The target was a bacterial methylated-DNA--protein-cysteine methyltransferase.

Target sequence: MTHFFKTMASPVGMLTLVAGANGLAAILWEDDKPGRVRLGAMEEQADHPVLVETATQLTAYFAGERTSFDLPLDMAGSVFQKRVWAQLLAIPFGQTRSYAEIARAIGSPGAVRAVGAANGRNPVSIVAPCHRVIGSNGTLTGFAGGLEAKRYLLVHEGLELAL

Starting binder sequence: DLERRRAELADGSDNDFAIIILAAVDNLDDDAFDDEEYVLDIQVAIDNYEAGNAELTRQALSQMDAEQRERLPELIERVRARLEEQRRRRQQ

Predicted starting complex, target first:
Amino acid sequence: MTHFFKTMASPVGMLTLVAGANGLAAILWEDDKPGRVRLGAMEEQADHPVLVETATQLTAYFAGERTSFDLPLDMAGSVFQKRVWAQLLAIPFGQTRSYAEIARAIGSPGAVRAVGAANGRNPVSIVAPCHRVIGSNGTLTGFAGGLEAKRYLLVHEGLELAL
Amino acid sequence: DLERRRAELADGSDNDFAIIILAAVDNLDDDAFDDEEYVLDIQVAIDNYEAGNAELTRQALSQMDAEQRERLPELIERVRARLEEQRRRRQQ
């Protein structure tokens, strides 16, 4: 299936917004790792309605004007990945969860590292807030967009971080 | 390391081990296997499964579709190769 994309500037770098048949399929980081998000062939379409609305809401989010997103999502992944990503979507603005908390919430408390792997494969960065998942001791761990972007997003949301 | 991780997961449920295997099969073409601790978790789960433990683990894994079941031997081989690589690095 063909995906459509547009780019937008942001405080965390150039973002690539990707639309699929049923909504927003991905938000890719400027230096995103090839293959982290599985996407089909992509064609630029800067006026795609889903992408325009995504860019509008992201702009408002970065401006401090909105704290949640109202976008149709077209996230592709395994059953387990989608269970993890649903937990991400439930984390409120300005709050965090540990990987262990998410593992417990999905009924699999021993699968903490599997949760981390699924979190890293989150196709819709920021909107599904993978940056809100941190280590049990409050440390920032690996993040697809880099630790600087993760720190920025958390500080933007009002979190006090050890710098 | 494997023995340490096995002890840390000793209280894990059969459902946890099944989930670890299912998630790993879904991510065979993923950089997640570069995480040495994750590779250990997967091996512990595989060992538990191969020991024939627990109805819950068997029941969860019986929900694999045919494609996922065909990929399980590849997972086992990939994990074995990564553990071998880890051992070599420590000997250097």

All structures and binding outcomes described here were predicted by computer, and none was measured.

## Mutant 1: D16L/Y38F

Asp16, in the binder's second helix, lay against the target loop from Ser108 to Gly110 and hydrogen-bonded to the Gly110 backbone. Tyr38, in the third helix, rested on the target's Arg113, Ala114 and Ala117. The double edit was predicted to weaken binding, and the starting sequence remained the working design. The mutant could not be placed reliably on the target. Leucine cannot make aspartate's hydrogen bond, and phenylalanine lacks tyrosine's hydroxyl, so either loss may have mattered.

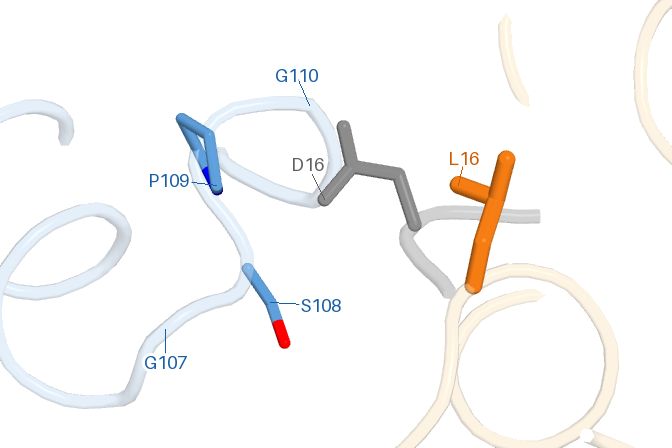
D16L laid onto the earlier pose beside target residues Gly107 to Gly110, with the old side chain gray, the new one orange and the target blue. Dashes in these pictures mark polar contacts in a single prediction; the discussion ignores those that don't recur across predictions.

## Mutant 2: E37M

Glu37, in the binder's third helix, lay along the target's Arg113 and formed a salt bridge with it. Methionine here was predicted to weaken binding and was not kept. Its contacts could not be read because the docking was uncertain. Methionine has similar reach but no charge, which suggests that the starting interface, at least, relied on this attraction.

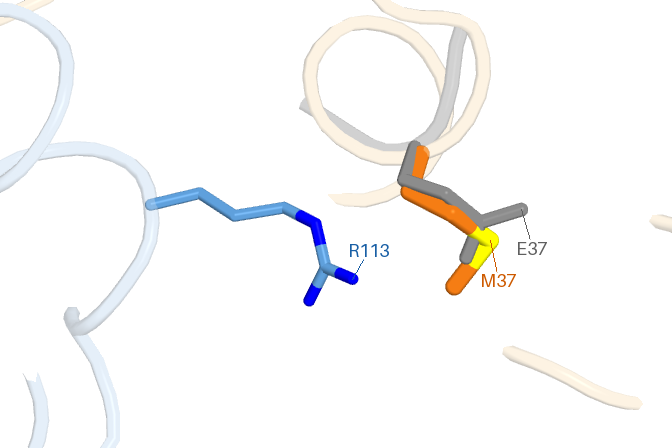
E37M beside the target's Arg113.

## Mutant 3: D16N/A23M

Both edits fell in the second helix, where the binder's Asp16 bonded to the target's Gly110 backbone and its Ala23 touched the target's Phe80. The prediction was for weaker binding, with no dependable arrangement of the complex. Asparagine keeps aspartate's shape but accepts hydrogen bonds less strongly, while methionine needs much more room than alanine. Either could explain the loss, and both were dropped.

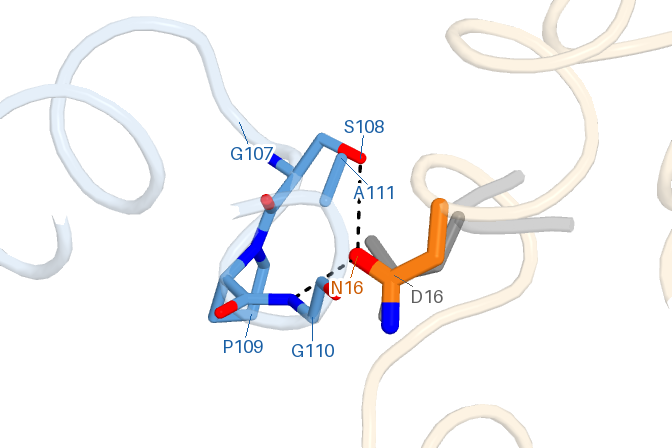
D16N beside the target loop from Gly107 to Ala111.

## Mutant 4: N27F

The binder's Asn27, further along the second helix, hydrogen-bonded to the target's Gln81. Phenylalanine in its place was predicted to weaken binding, so the working design stood. The model found no clear position for this binder. A large nonpolar ring may have been a poor fit beside the polar glutamine.

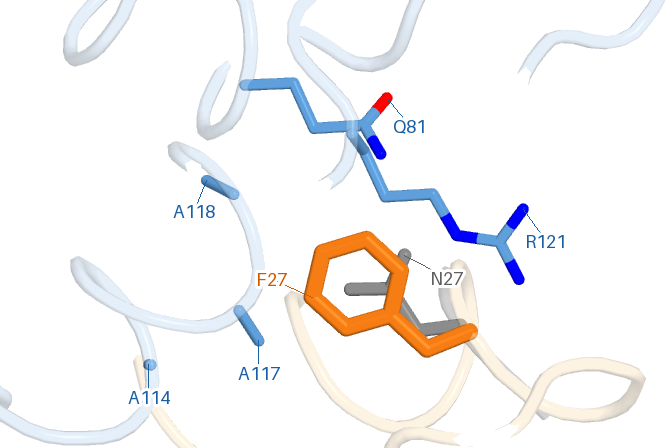
N27F among the target's Gln81, Ala114, Ala117, Ala118 and Arg121.

## Mutant 5: D41S

Asp41, one helical turn beyond Glu37 in the binder, also formed a salt bridge with the target's Arg113. This single edit was predicted to weaken binding greatly and was discarded. No trustworthy complex emerged. Serine is shorter and uncharged, so the likely cause was the loss of a carboxylate placed to meet the arginine's positive tip.

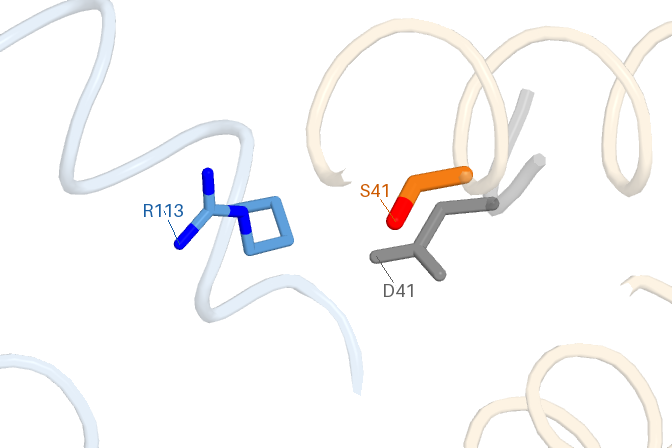
D41S beside the target's Arg113.

## Mutant 6: A23L/D31E

The binder's Ala23 sat against the target's Phe80, and Asp31, in the loop after the second helix, paired with the target's Lys33. Together the edits weakened predicted binding and left the binder's placement in doubt, so neither was retained. Glutamate preserves the negative charge, which made crowding by leucine the more tempting explanation, although a longer acid could also have disturbed the loop.

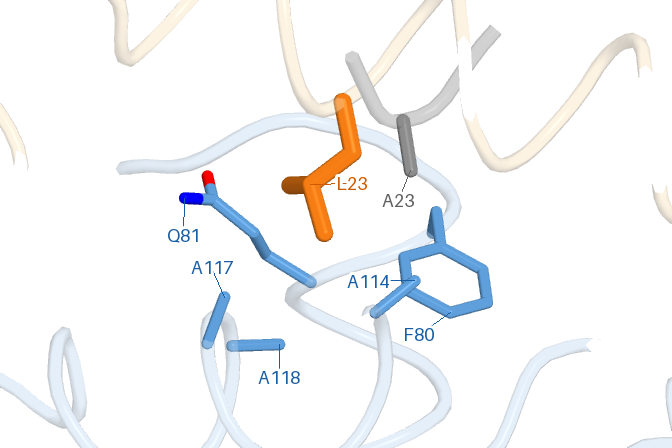
A23L near the target's Phe80, Gln81, Ala114, Ala117 and Ala118.

## Mutant 7: D26L/N27L

The binder's Asp26 touched and hydrogen-bonded to the target's Ser78, while neighbouring Asn27 bonded to the target's Gln81. Two leucines here were predicted to weaken binding severely and were rejected. The docking became unreliable. Covering polar target groups with side chains that cannot hydrogen-bond is usually costly, and that may have happened at either position.

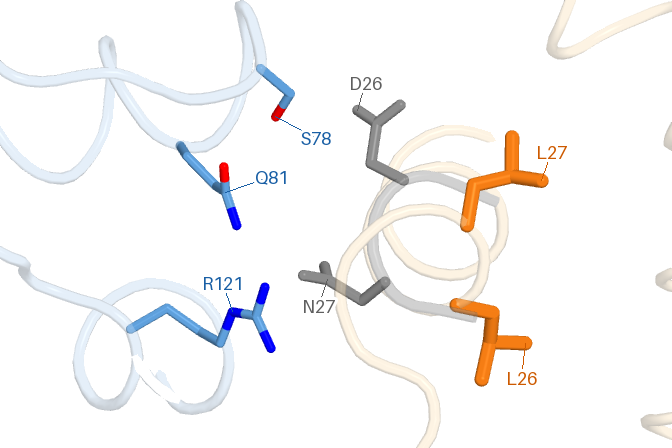
D26L/N27L laid onto the earlier pose near the target's Ser78, Gln81 and Arg121.

## Mutant 8: D30N

Asp30, in the binder loop after the second helix, lay against the target's Arg121 in a salt bridge. Asparagine was predicted to strengthen binding, and this mutant became the working design.

Asn30 only grazed Arg121. Nearby, the binder's Asp26 shifted its packing from Ser78 to Gln81, and Asn27 lost its hydrogen bond to Gln81. These contacts did not readily explain the gain. Removing one charge from an acid-rich loop may have eased repulsion within the binder.

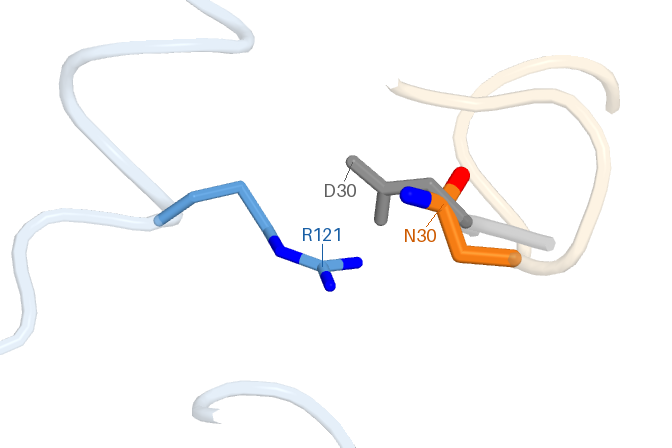
D30N beside the target's Arg121.

## Mutant 9: I19V/Q59L

Ile19, in the binder's second helix, touched the target's Phe80 and Ser108. Gln59, in the fourth helix, met the target's Gly107 and hydrogen-bonded to the backbone of Ile106. Predicted binding strengthened, and both edits entered the working design.

Val19 kept the same partners, Leu59 had no consistent target contact, and the binder's Asp29 gained a salt bridge with Arg121. The slightly smaller valine may have let the helix settle more closely, or leucine may have helped the binder's own packing. Their contributions could not be separated.

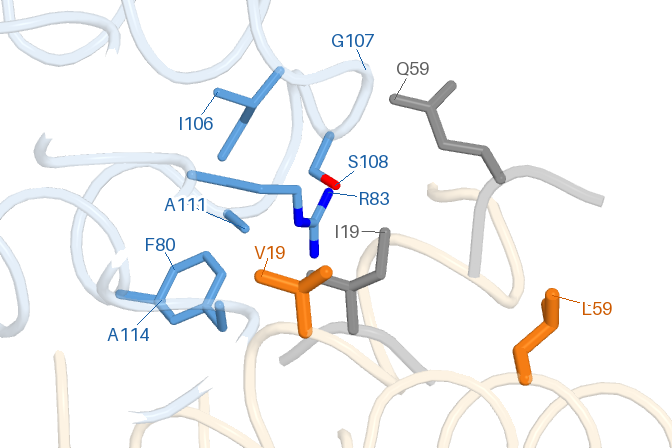
I19V/Q59L near the target's Phe80, Arg83, Ile106, Gly107 and Ser108.

## Mutant 10: R5F/A23I

Arg5, in the binder's first helix, sat close to the like-charged Arg113 of the target. The binder's Ala23 now touched both Phe80 and Ala114. This pair was predicted to weaken binding sharply and was not adopted. The model could not settle on a complex. Although removing Arg5 should relieve repulsion, the ring may have fitted poorly, or branched isoleucine may have been too bulky. Every enlargement of Ala23 so far had accompanied a loss, always alongside another edit.

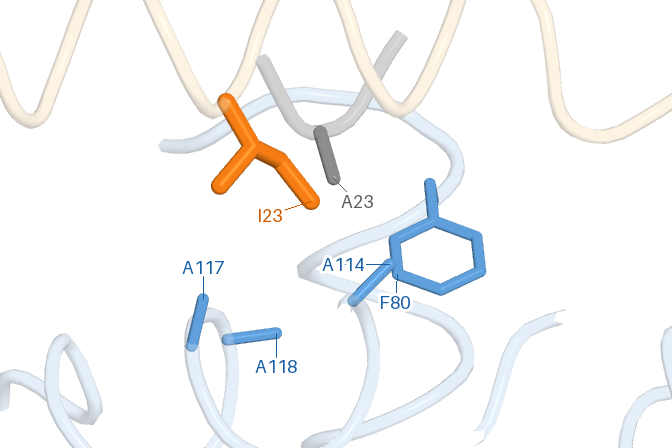
A23I near the target's Phe80, Ala114, Ala117 and Ala118.

## Mutant 11: D16N/D41N

The binder's Asp16 touched the target's Ser108 and bonded to the Gly110 backbone, while its Asp41 paired with the target's Arg113. Converting both acids to amides was predicted to weaken binding greatly, leaving the working design unchanged. No reliable binding arrangement was found. Since shape was nearly preserved, charge was the likely issue. The earlier D41S result suggested that losing the Arg113 bridge could suffice, so the role of Asp16 stayed uncertain.

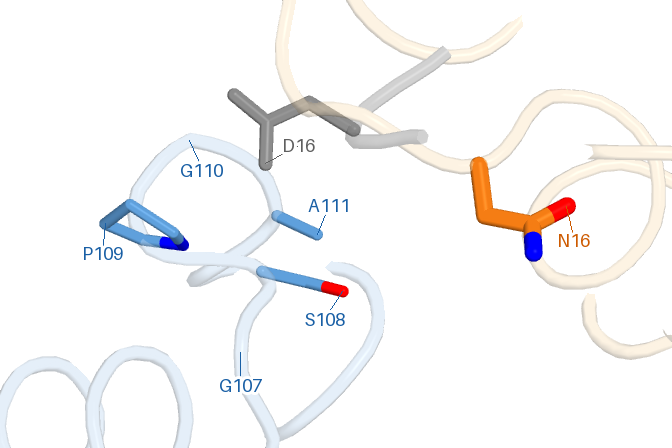
D16N laid onto the earlier pose beside target residues Gly107 to Ala111.

## Mutant 12: D16E/I20E

One turn from Asp16 and its contacts with the target's Ser108 and Gly110, the binder's Ile20 rested on the target's Ala111. With glutamate at both positions, predicted binding fell steeply, and the edits were set aside. The binder had no well-defined place on the target. Glu20 may have buried a charge against a nonpolar methyl group, and Glu16 may have been too long for the backbone hydrogen bond.

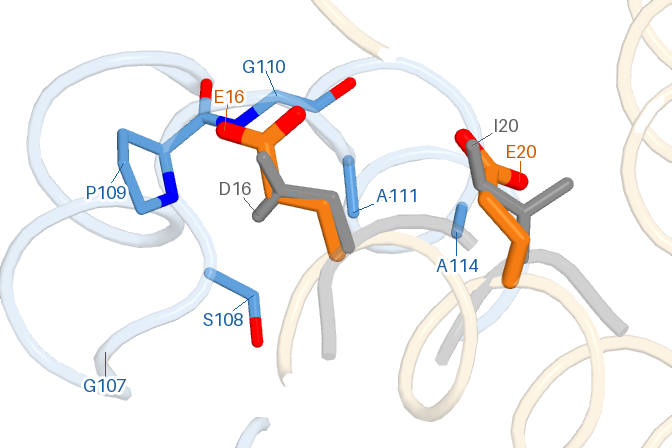
D16E/I20E laid onto the earlier pose near target residues Gly107 to Ala111 and Ala114.

## Mutant 13: G12A/L72F

Neither Gly12, in the binder loop before the second helix, nor Leu72, in its fifth helix, had a lasting contact with the target. The two edits were predicted to strengthen binding and were carried into the working design.

The new residues also stayed off the interface. Elsewhere, the binder's Leu22 gained contact with Phe80, Asn15 recovered a starting hydrogen bond to the Gly107 backbone, and Asp31 regained its bridge to Lys33. The effect was probably indirect: alanine can restrict a flexible loop, and phenylalanine might fill out the binder's interior. Neither was tested alone.

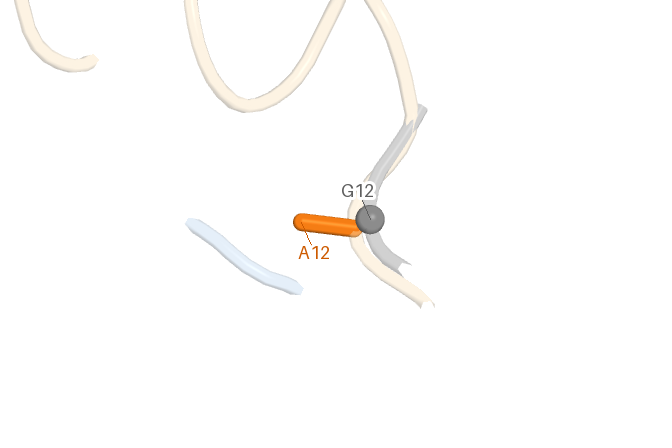
G12A, with no target residue close enough to be drawn.

## Mutant 14: R5Q/E37M

Both original residues faced the target's Arg113, the binder's Arg5 as a nearby like charge and its Glu37 as a salt-bridge partner. Predicted binding was essentially unchanged, and the working design was retained. Gln5 hardly reached the arginine, while Met37 lay along it without a bridge. E37M had been harmful in the starting design, so either removing the repulsion offset it or the interface had become more tolerant.

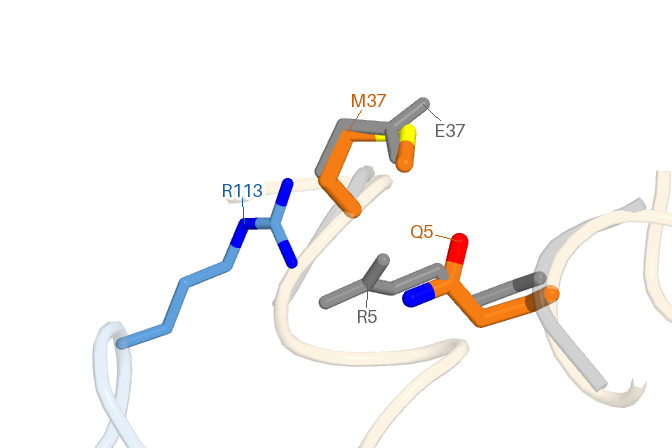
R5Q/E37M beside the target's Arg113.

## Mutant 15: D35K/E37M

Asp35, in the binder loop before the third helix, had no regular target partner, while Glu37 bridged to the target's Arg113. A large weakening of binding was predicted, and the mutant was dropped. Its docking was too uncertain to interpret. Because Met37 had just been tolerated, suspicion fell on Lys35 or the combination. Reversing one negative charge and removing another probably made this stretch less suited to an arginine-bearing surface.

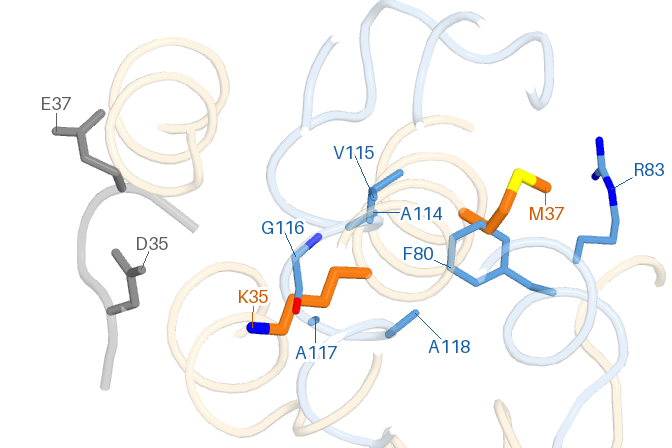
D35K/E37M laid onto the earlier pose, with the target's Phe80, Arg83 and Ala114 to Ala118.

## Mutant 16: N30F/D41A

The binder's Asn30 brushed the target's Arg121, and its Asp41 held a salt bridge with the target's Arg113. The pair was predicted to weaken binding markedly, with no credible placement on the target, and was not kept. As with serine and asparagine, alanine at position 41 removed the negative charge. That could account for the large loss, leaving the effect of Phe30 unknown.

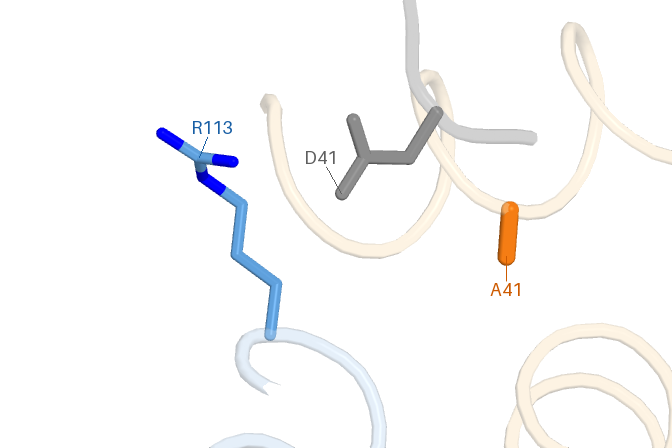
D41A laid onto the earlier pose beside the target's Arg113.

## Mutant 17: R5Q

This edit changed only the binder's Arg5, the positive residue near the target's Arg113. It made no appreciable difference to predicted binding and was not carried forward. Gln5 made only glancing contact with the arginine. The apparent repulsion therefore seemed to cost little, perhaps because flexible arginines can turn toward water.

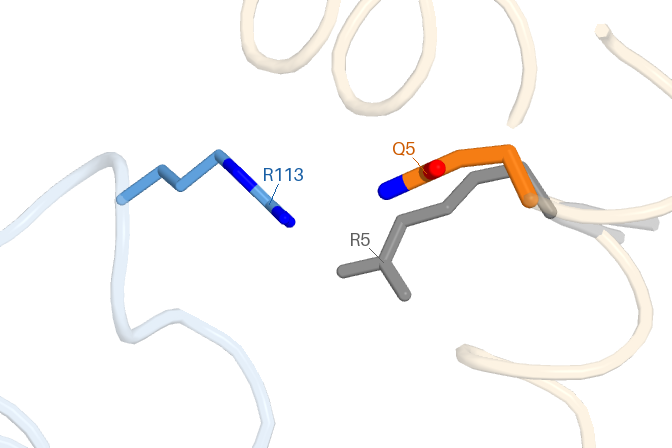
R5Q near the target's Arg113.

## Mutant 18: E37M/A51G

The binder's Glu37 lay against the target's Arg113 in a salt bridge, whereas Ala51, further along the third helix, had no stable target contact. Predicted binding stayed about level, so the working design held. Met37 still lay against the arginine, and Gly51 remained out of contact. With Arg5 present this time, relief of repulsion could not explain the tolerance. More likely, the improved interface could spare this bridge while Asp41 kept its own.

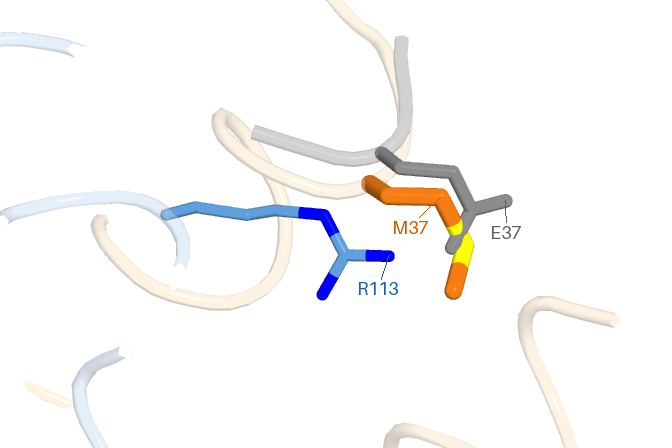
E37M beside the target's Arg113.

## What the target wants from a binder

The best design was mutant 13, carrying G12A/I19V/D30N/Q59L/L72F. It was predicted to bind far more strongly than the starting design, with a confidently modelled interface.

Final binder sequence: DLERRRAELADASDNDFAVIILAAVDNLDNDAFDDEEYVLDIQVAIDNYEAGNAELTRLALSQMDAEQRERFPELIERVRARLEEQRRRRQQ

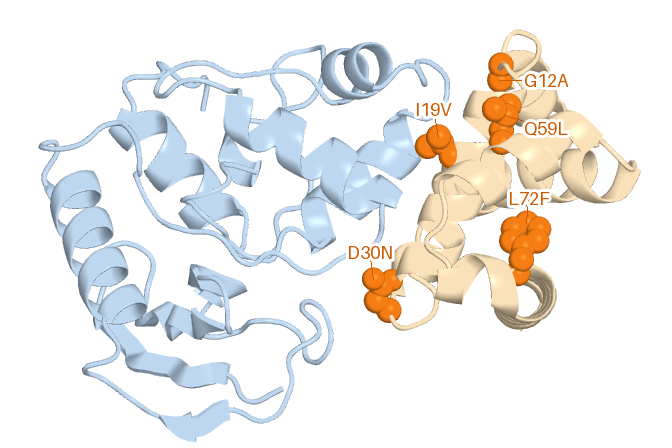
The final complex, with the target pale blue, the binder pale orange and side chains that differ from the start shown as orange spheres.

Above all, the predictions favored an acid at binder position 41, facing the target's Arg113. Every mutant lacking Asp41 suffered a large predicted loss. Glu37 and Tyr38 flanked the same arginine, though methionine could stand in at 37 once the design had improved.

Along the second helix, the predictions favored a close nonpolar fit, with the binder's Val19, Ile20, Leu22 and Ala23 covering the target's Phe80, Ala111 and Ala114. Polar side chains bordered this patch: Asn15 and Asp16 bonded to the target's Gly107 to Gly110 loop, and Asp26 to Ser78. Further out, the binder's Asp29, Asp31 and Gln63 met Arg121, Lys33 and Arg83, while neutral asparagine did better than aspartate at position 30.

The predictions argued against removing the charge at binder position 41 or putting a bulky nonpolar residue at 27. They also cautioned against enlarging Ala23, replacing Asp16 or Asp26, charging position 20 or making position 35 positive, although those edits were only seen in pairs. Beyond the contact surface, they favored the combination of Ala12 and Phe72, which may have helped hold the interface in shape.